The target is a helix-turn-helix DNA binding domain protein from an unclassified Caudoviricetes virus, and the sequence used here may be just one domain of it. The site is mostly helical, with some loop and strand at its edges, and the binder is a 122-residue nanobody.

Target sequence: MATVTTKKNMVMLTNITEADRDVLSILALKGRLGYAIRIGRTDGMALAKARQLAEKYNWPEGMKTMKQAERFVLACHAAWKSE

Starting nanobody: QVQLQESGGGLVQAGGSLRLSCAVSGSSVSAHTVDWYRQAPGKQRELVASLNFPGGTNYADSVKGRFTITRDNAKNTVYLQMNSLKPEDTAVYYCHAKRSFSLFYSEGYDYWGQGTQVTVSS

The two are predicted to dock like this:
Amino acid sequence: MATVTTKKNMVMLTNITEADRDVLSILALKGRLGYAIRIGRTDGMALAKARQLAEKYNWPEGMKTMKQAERFVLACHAAWKSE
Amino acid sequence: QVQLQESGGGLVQAGGSLRLSCAVSGSSVSAHTVDWYRQAPGKQRELVASLNFPGGTNYADSVKGRFTITRDNAKNTVYLQMNSLKPEDTAVYYCHAKRSFSLFYSEGYDYWGQGTQVTVSS
């Protein structure tokens, strides 16, 4: 349930960063990549989305494999949690 | 209160190396985009290297292949390894941090250190 916003809340909402917008995708990808890896399968759509985000953030490591994509997503998640 | 403290500057011969450190206190370094800027006398401050929250990097063309920005989360510190230094690298180097995630913060979210001098002699 969204709370009723004040001018202060409206100003805070207008400061939303690109990273703020990516948080839900990061959380979803973490779940999907983790699950696919545990069961020994490829999730091509999750891999493609992870690659898209990695390109957006100029990630310097490879993004060929599911485990490589998971490393990127886990780095994003760890940074978000450190807040 | 987030604070940045640069260190590691000094005088070095051309072709030499230095490692600059930017110690972050008051917040997690990994929750920020951390940049190194430099300013030579009479010139505008310029971006040298940038490291974003997941670990992606960008470099000015003038330093690519010579400078490397890295992060040590356990020490809450960002480093700029500067190799093959040239006299034109002489400047005050500034650490700059900007919060990557802003939803729960109402105050300013970009921070500057006081700078550290790097002088490269021929």
């Amino acid at each position: 349930m969204a709370t009723v916003t004040t001018k202060k809340n409206m100003v805070m909402l207008t400061n939303i960063t690109e990273a703020d917008r990516d948080v839900l995708s990061i959380l979803a990808l973490k779940g999907r990549l983790g699950y696919a890896i545990r069961i020994g399968r490829t999730d091509g759509m999750a891999l493609a989305k992870a690659r898209q985000l990695a390109e957006k953030y100029n990630w310097p490591e490879g993004m060929k494999t599911m485990k490589q994509a998971e490393r990127f997503v886990l780095a994003c998640h760890a940074a978000w949690k450190s807040e | 209160q987030v604070q940045l403290q640069e260190s590691g500057g000094g005088l070095v011969q051309a072709g030499g190396s230095l490692r600059l450190s930017c110690a972050v206190s008051g917040s997690s370094v990994s929750a920020h985009t951390v940049d190194w800027y430099r300013q030579a006398p009479g010139k505008q401050r310029e971006l040298v290297a940038s490291l974003n929250f997941p670990g992606g990097t960008n470099y000015a063309d003038s330093v690519k292949g010579r400078f490397t920005i890295t992060r040590d989360n356990a020490k809450n510190t960002v480093y700029l390894q500067m190799n093959s230094l040239k006299p034109e690298d002489t400047a005050v180097y500034y650490c700059h941090a900007k919060r990557s995630f802003s939803l729960f913060y109402s105050e300013g979210y970009d921070y500057w250190g006081q700078g550290t001098q790097v002088t490269v002699s021929s």

Residues are numbered sequentially along each chain, without an antibody numbering scheme. All structures and changes in binding come from computer prediction, and none was measured at the bench.

At the start, the nanobody's CDR1 loop lies against target Ala79, Ser82 and Glu83. In CDR2, Phe53 and Pro54 meet a largely nonpolar patch that includes target Tyr57 and Cys76. In CDR3, Phe101 rests on target Ala19, Val23, Trp80 and Glu83, while its neighbours reach the stretch from Asn15 to Asp20. Each design is compared with the reference, the best design so far, which is initially this nanobody.

What happens on mutating serine 28 to lysine and serine 102 to glycine? In CDR1, Ser28 touches and hydrogen bonds to target Ser82, and in CDR3, Ser102 hydrogen bonds to target Asp20 and the backbone of Asn15.

Predicted binding is far weaker, and the reference stays. The model cannot place this nanobody reliably, so there are no new contacts to read. Both mutations remove a bonding hydroxyl, but their effects cannot be separated here.

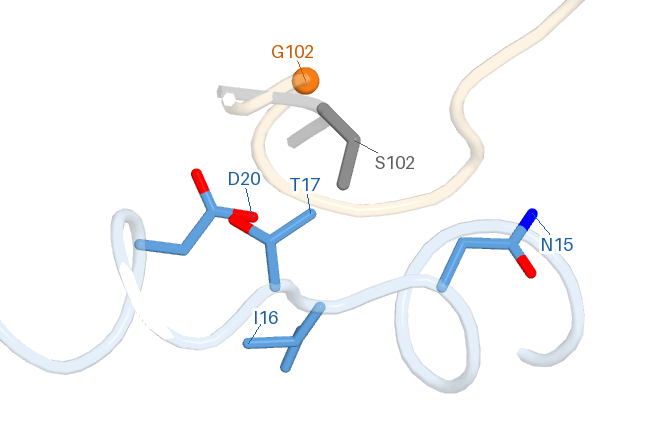
Serine 102 to glycine near target Asn15, Ile16, Thr17 and Asp20, with the old side chain gray, the new one orange and target residues blue. The close-ups each come from a single predicted structure, whose polar contacts are dashed; the text counts only contacts that most of the models share.

What about proline 54 to glycine? This CDR2 proline nestles against target Tyr57, Trp59, Phe72 and Cys76.

The design is much less likely to bind, by the model, and is set aside with no dependable pose. Glycine gives up both a nonpolar ring and a constraint on the backbone, either of which may matter in this version of the nanobody.

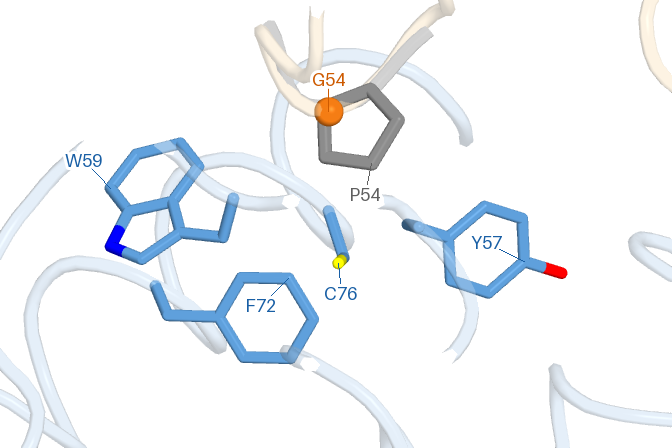
Proline 54 to glycine beside target Tyr57, Trp59, Phe72 and Cys76.

How does leucine 103 to histidine fare? The leucine, in CDR3, leans on target Ile16.

This design is predicted to bind better and becomes the reference. His103 hydrogen bonds to target Glu83. A ring that can donate a hydrogen bond suits an acidic partner, and that bond is plausibly worth more than the leucine's nonpolar contact.

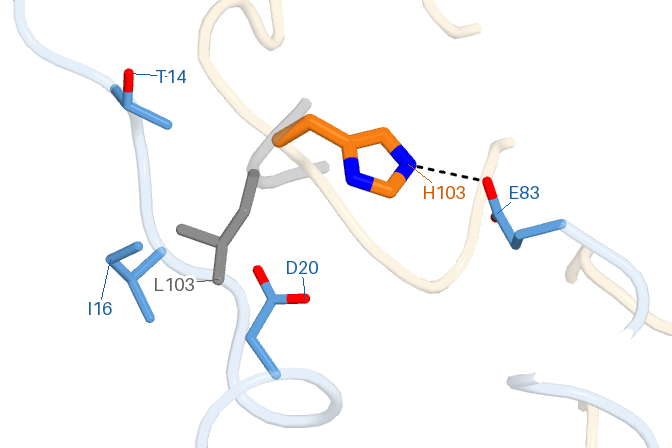
Leucine 103 to histidine among target Thr14, Ile16, Asp20 and Glu83.

With His103 in place, what follows from serine 102 to glycine and tyrosine 105 to asparagine? Ser102 bonds to target Asp20 through both backbone and side chain. Tyr105, also in CDR3, now has no consistent target contact.

The modelled interaction gets stronger, and both mutations join the reference. Gly102 keeps the backbone bond to Asp20, and Asn105 stays clear of the target. Binder Phe53 gains contact with target Val23, and binder Phe101 with Asp20. A more pliable loop may let these rings settle in, though neither mutation can take sole credit.

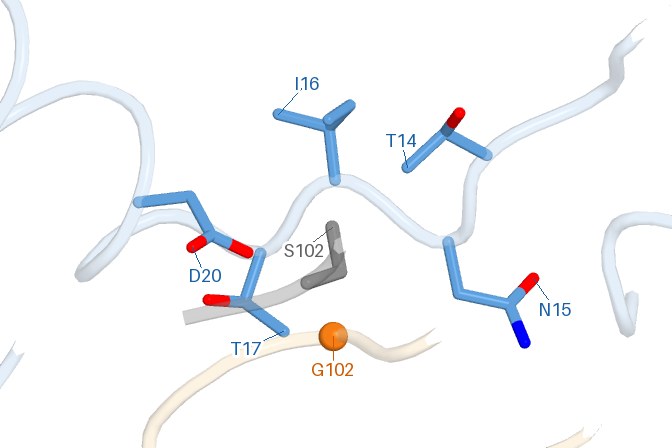
Serine 102 to glycine near target Thr14, Asn15, Ile16, Thr17 and Asp20.

What is the effect of serine 28 to lysine with aspartate 110 to glutamate? Ser28 still touches and bonds to target Ser82, while Asp110 in CDR3 has no lasting target contact.

The predicted effect is negative, so neither is kept. Lys28 touches Ser82 without the hydrogen bond, the nanobody shifts, and its Ser30 loses contact with target Ala79. Glu110 does not engage the target, making the long lysine the likelier cause.

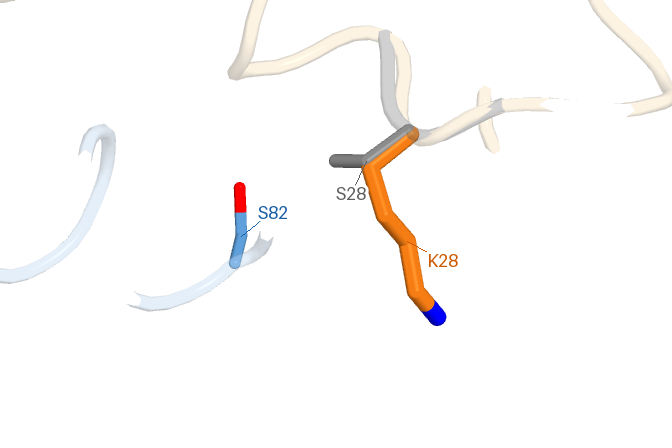
Serine 28 to lysine beside target Ser82.

Does asparagine 105 to glycine change anything? This CDR3 asparagine has no regular partner on the target.

Predicted binding is about the same, and the reference keeps Asn105. The glycine also stays out of contact, although binder Tyr109 now lies against target Asn15. The asparagine side chain appears to contribute little.

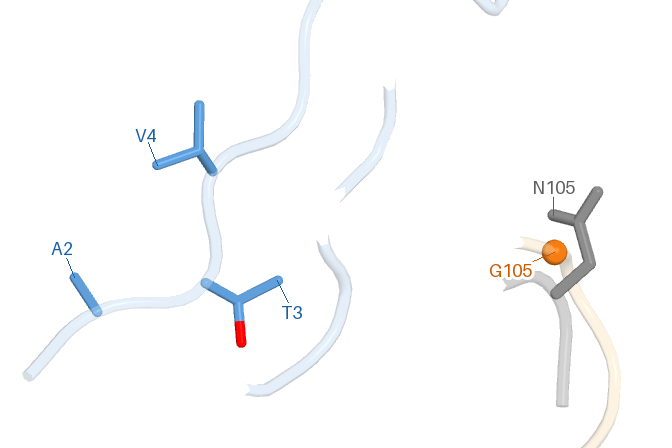
Asparagine 105 to glycine near target Ala2, Thr3 and Val4.

What comes of serine 28 to lysine together with alanine 31 to glycine? Both are in CDR1, where Ser28 bonds to target Ser82 and Ala31 rests against Glu83.

The design is predicted to bind far worse and is dropped. In a shifted pose, Lys28 has no stable contact and Gly31 only grazes target Ala79, Ser82 and Glu83. Binder Ser30 loses its hold on Ala79 and Ser82, and binder Asn52 no longer packs against target Tyr57. Phe53 gains target Ala75, and Phe101 gains Tyr57 and Cys76, but these apparently do not make up for the losses.

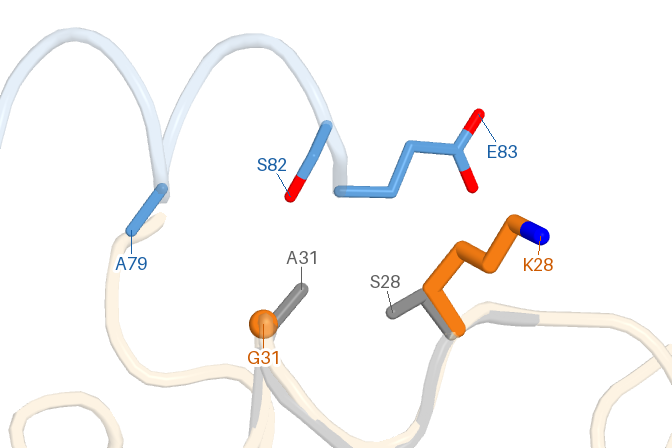
Alanine 31 to glycine and serine 28 to lysine by target Ala79, Ser82 and Glu83.

How does the nanobody respond to glycine 56 to tryptophan and serine 100 to threonine? Gly56 in CDR2 skims target residues Tyr57 to Pro60, and the backbone of Ser100 in CDR3 bonds to target Thr17.

The modelled interaction gets much weaker, with no trustworthy pose, and the reference stands. Tryptophan may be too large so close to the target, or threonine's branch may disturb CDR3.

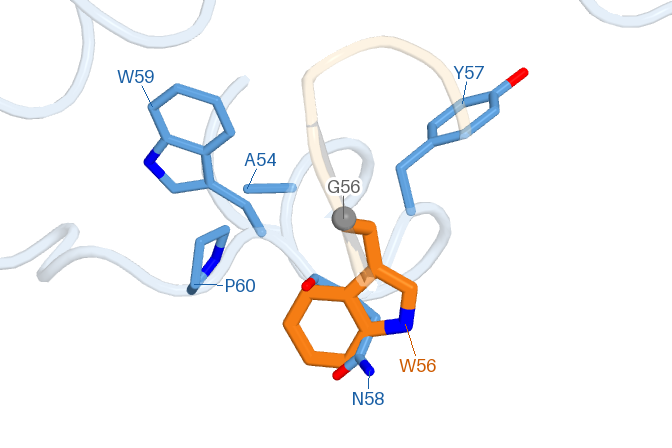
Glycine 56 to tryptophan near target Ala54, Tyr57, Asn58, Trp59 and Pro60.

What does phenylalanine 101 to leucine do? This CDR3 ring contacts target Ala19, Asp20, Val23, Ala79, Trp80 and Glu83.

Predicted binding is far weaker, so Phe101 stays. The model finds no convincing placement for the variant. Leucine is also hydrophobic, which suggests that this surface needs the size or flat shape of the aromatic ring as well.

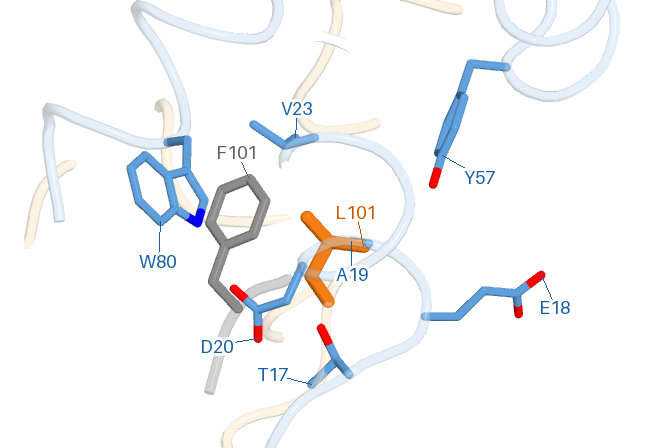
Phenylalanine 101 to leucine among target residues including Ala19, Asp20, Val23 and Trp80.

What about serine 30 to glutamine with serine 100 to tyrosine? Ser30 in CDR1 touches target Ala79 and bonds to Ser82, while Ser100 makes its backbone bond to Thr17.

By the model, the design is much less likely to bind, and it is discarded without a reliable pose. Both mutations add bulk where a small residue sits near the target, so crowding at either position is a reasonable guess.

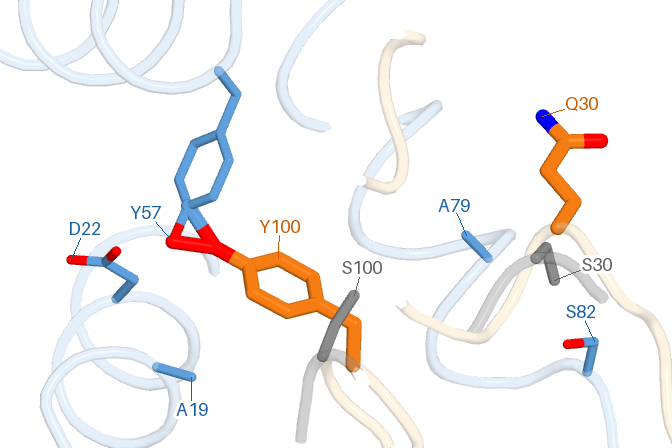
Serine 100 to tyrosine and serine 30 to glutamine, with target Ala19, Asp22, Tyr57, Ala79 and Ser82.

How do glycine 55 to valine and asparagine 58 to glycine fare together? In the reference's CDR2, Gly55 brushes target Pro60, and the binder's Asn58 only just reaches the target's Asn58.

The predicted effect is strongly negative, and the reference is unchanged. No pose is credible, and such light contacts do not explain the loss. A change in the shape of CDR2 might.

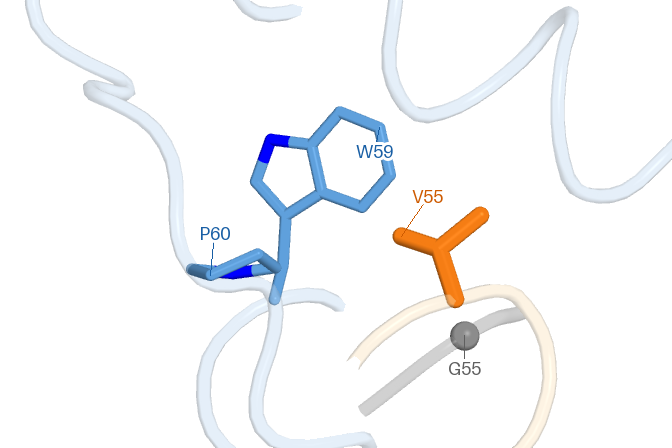
Glycine 55 to valine beside target Trp59 and Pro60.

What if the mutations are glycine 55 to leucine and tyrosine 109 to valine? Gly55 lies lightly against target Pro60, and Tyr109 in CDR3 hydrogen bonds to target Asn15.

This design is predicted to bind far worse, cannot be placed with confidence and is not kept. Valine cannot make the tyrosine's side-chain bond, and leucine may crowd the CDR2 turn.

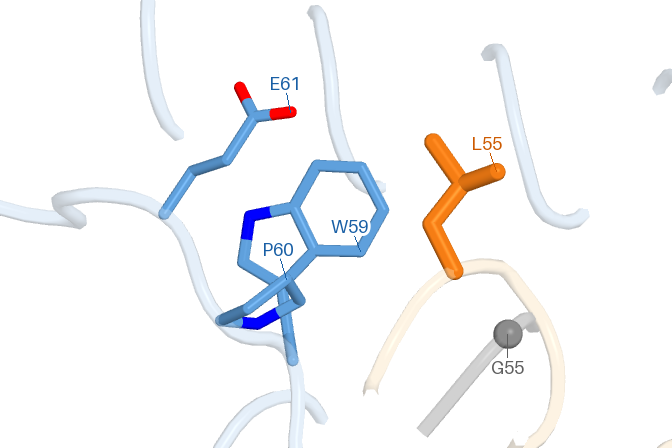
Glycine 55 to leucine near target Trp59, Pro60 and Glu61.

And glycine 55 to aspartate with arginine 99 to leucine? Gly55 again starts at the edge of target Pro60, while Arg99 in CDR3 forms a salt bridge with target Glu83.

The modelled interaction gets far weaker, leaving no clear pose and the same reference. Leucine removes the charge that complements Glu83. Branched, hydrophobic and acidic replacements of Gly55 have all accompanied large losses, hinting that the turn needs glycine, but each came with another mutation.

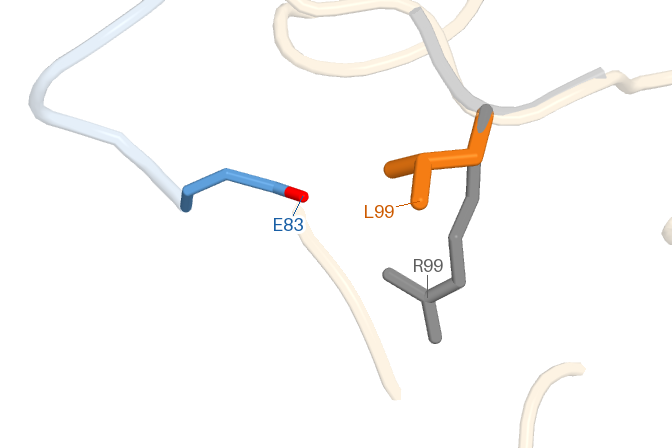
Arginine 99 to leucine beside target Glu83.

What does serine 28 to lysine do alone? The serine touches and hydrogen bonds to target Ser82.

Predicted binding is much weaker, and Ser28 is retained. Lys28 still touches Ser82 but makes no hydrogen bond. Lysine is thus enough to cause a loss and probably contributed to the earlier ones, perhaps because it fits poorly where a short polar side chain sat. The contacts do not explain why the loss was smaller alongside Glu110.

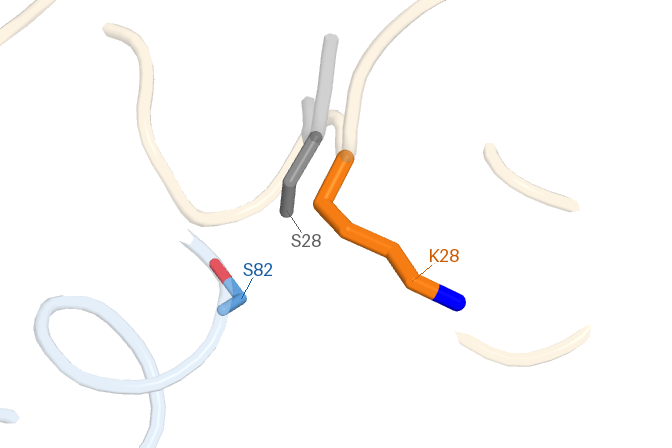
Serine 28 to lysine next to target Ser82.

What results from glycine 102 to serine and histidine 103 to leucine, which restore the starting residues? Gly102 bonds to target Asp20 through its backbone, and in this reference His103 only grazes target Asn15 and Glu83.

The design is far less likely to bind, by the model, so Gly102 and His103 stay. The pose moves, Ser102 regains its side-chain bond to Asp20, and Leu103 meets target Leu13 and Asp20, bonding to the latter through its backbone. Binder Phe104 gains target Trp80, while Ser30 loses Ala79 and Phe101 loses Asp20. Despite the added bonds, the loop may sit less well, and Asn105 alone does not preserve the earlier predicted gains.

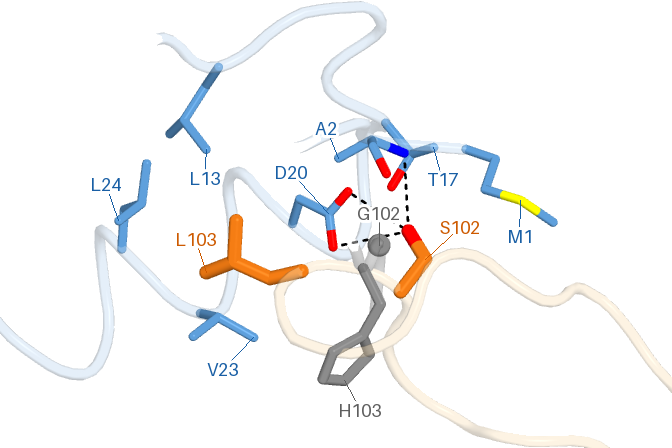
Glycine 102 to serine and histidine 103 to leucine near target residues including Leu13, Thr17, Asp20, Val23 and Leu24.

What happens with alanine 31 to glycine and proline 54 to glycine? Ala31 rests on target Glu83, and Pro54 on target Tyr57, Trp59, Phe72 and Cys76.

The design is predicted to bind better and becomes the reference. The nanobody shifts, leaving Gly31 in faint contact with target Ala79, Ser82 and Glu83, and Gly54 with Trp59 and Pro60. Binder Phe53 gains target Trp59 and Ala75, and Asn52 bonds to the backbone of target Asn58. Binder Ser28 and Ser30 lose their bonds to Ser82, and Ser30 leaves Ala79. The glycines may make room for Phe53 to take over part of the proline's patch. Each appeared earlier in a design with much weaker predicted binding, so the benefit seems to depend on their pairing or on the rest of the sequence.

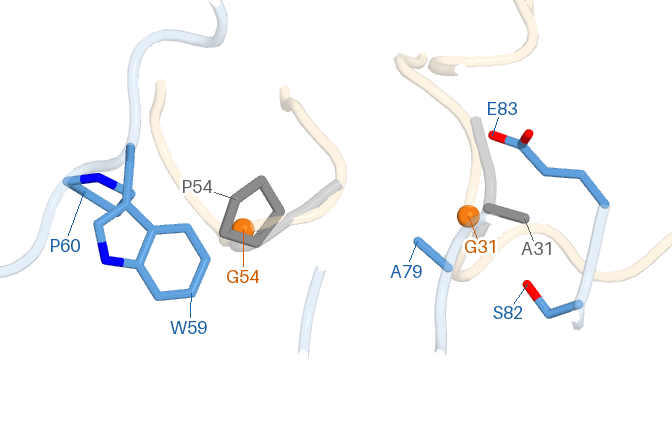
Proline 54 to glycine and alanine 31 to glycine, with target Trp59, Pro60, Ala79, Ser82 and Glu83.

This design is the best overall. It carries Gly31, Gly54, Gly102, His103 and Asn105 and is predicted to bind far better than the start, although its modelled interface is only moderately confident.

Final nanobody: QVQLQESGGGLVQAGGSLRLSCAVSGSSVSGHTVDWYRQAPGKQRELVASLNFGGGTNYADSVKGRFTITRDNAKNTVYLQMNSLKPEDTAVYYCHAKRSFGHFNSEGYDYWGQGTQVTVSS

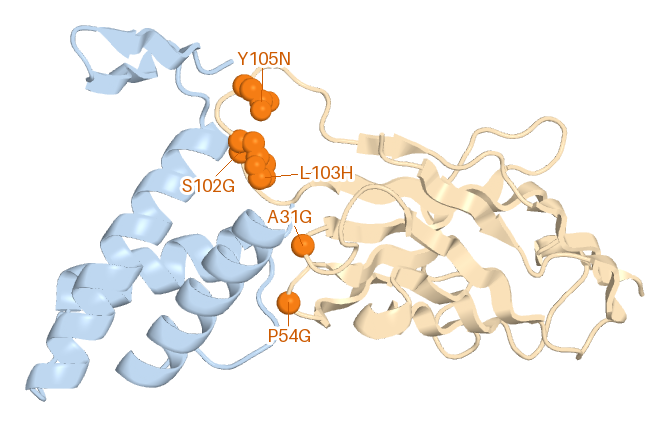
The whole final complex, with the target pale blue, the binder pale orange and side chains that differ from the start as orange spheres.

For this target, the predictions favor aromatic side chains on the nonpolar faces of its helices. Binder Phe101 covers target Val23, Ile26, Tyr57, Cys76, Ala79 and Trp80, and leucine is a poor substitute in the model. Phe53 lies on target Tyr57, Trp59, Ala75, Cys76 and Ala79, and Phe104 on Leu13, Asp20, Val23 and Leu24, though neither was mutated. Polar groups surround these rings: binder His103 bonds to target Glu83, the CDR3 backbone bonds to Asp20, Trp80 and Glu83, and Asn52 bonds to the backbone of target Tyr57 and Asn58.

The predictions also favor serine at binder position 28 and, in the combinations tried, glycine at 31, 54 and 102, while asparagine and glycine do about equally well at 105. They argue against lysine at 28 and against removing Pro54 alone from the starting nanobody. More tentatively, since these were changed only in pairs, they advise against added bulk at 30, 55, 56 and 100, and against replacing binder Asn58, Arg99 or Tyr109.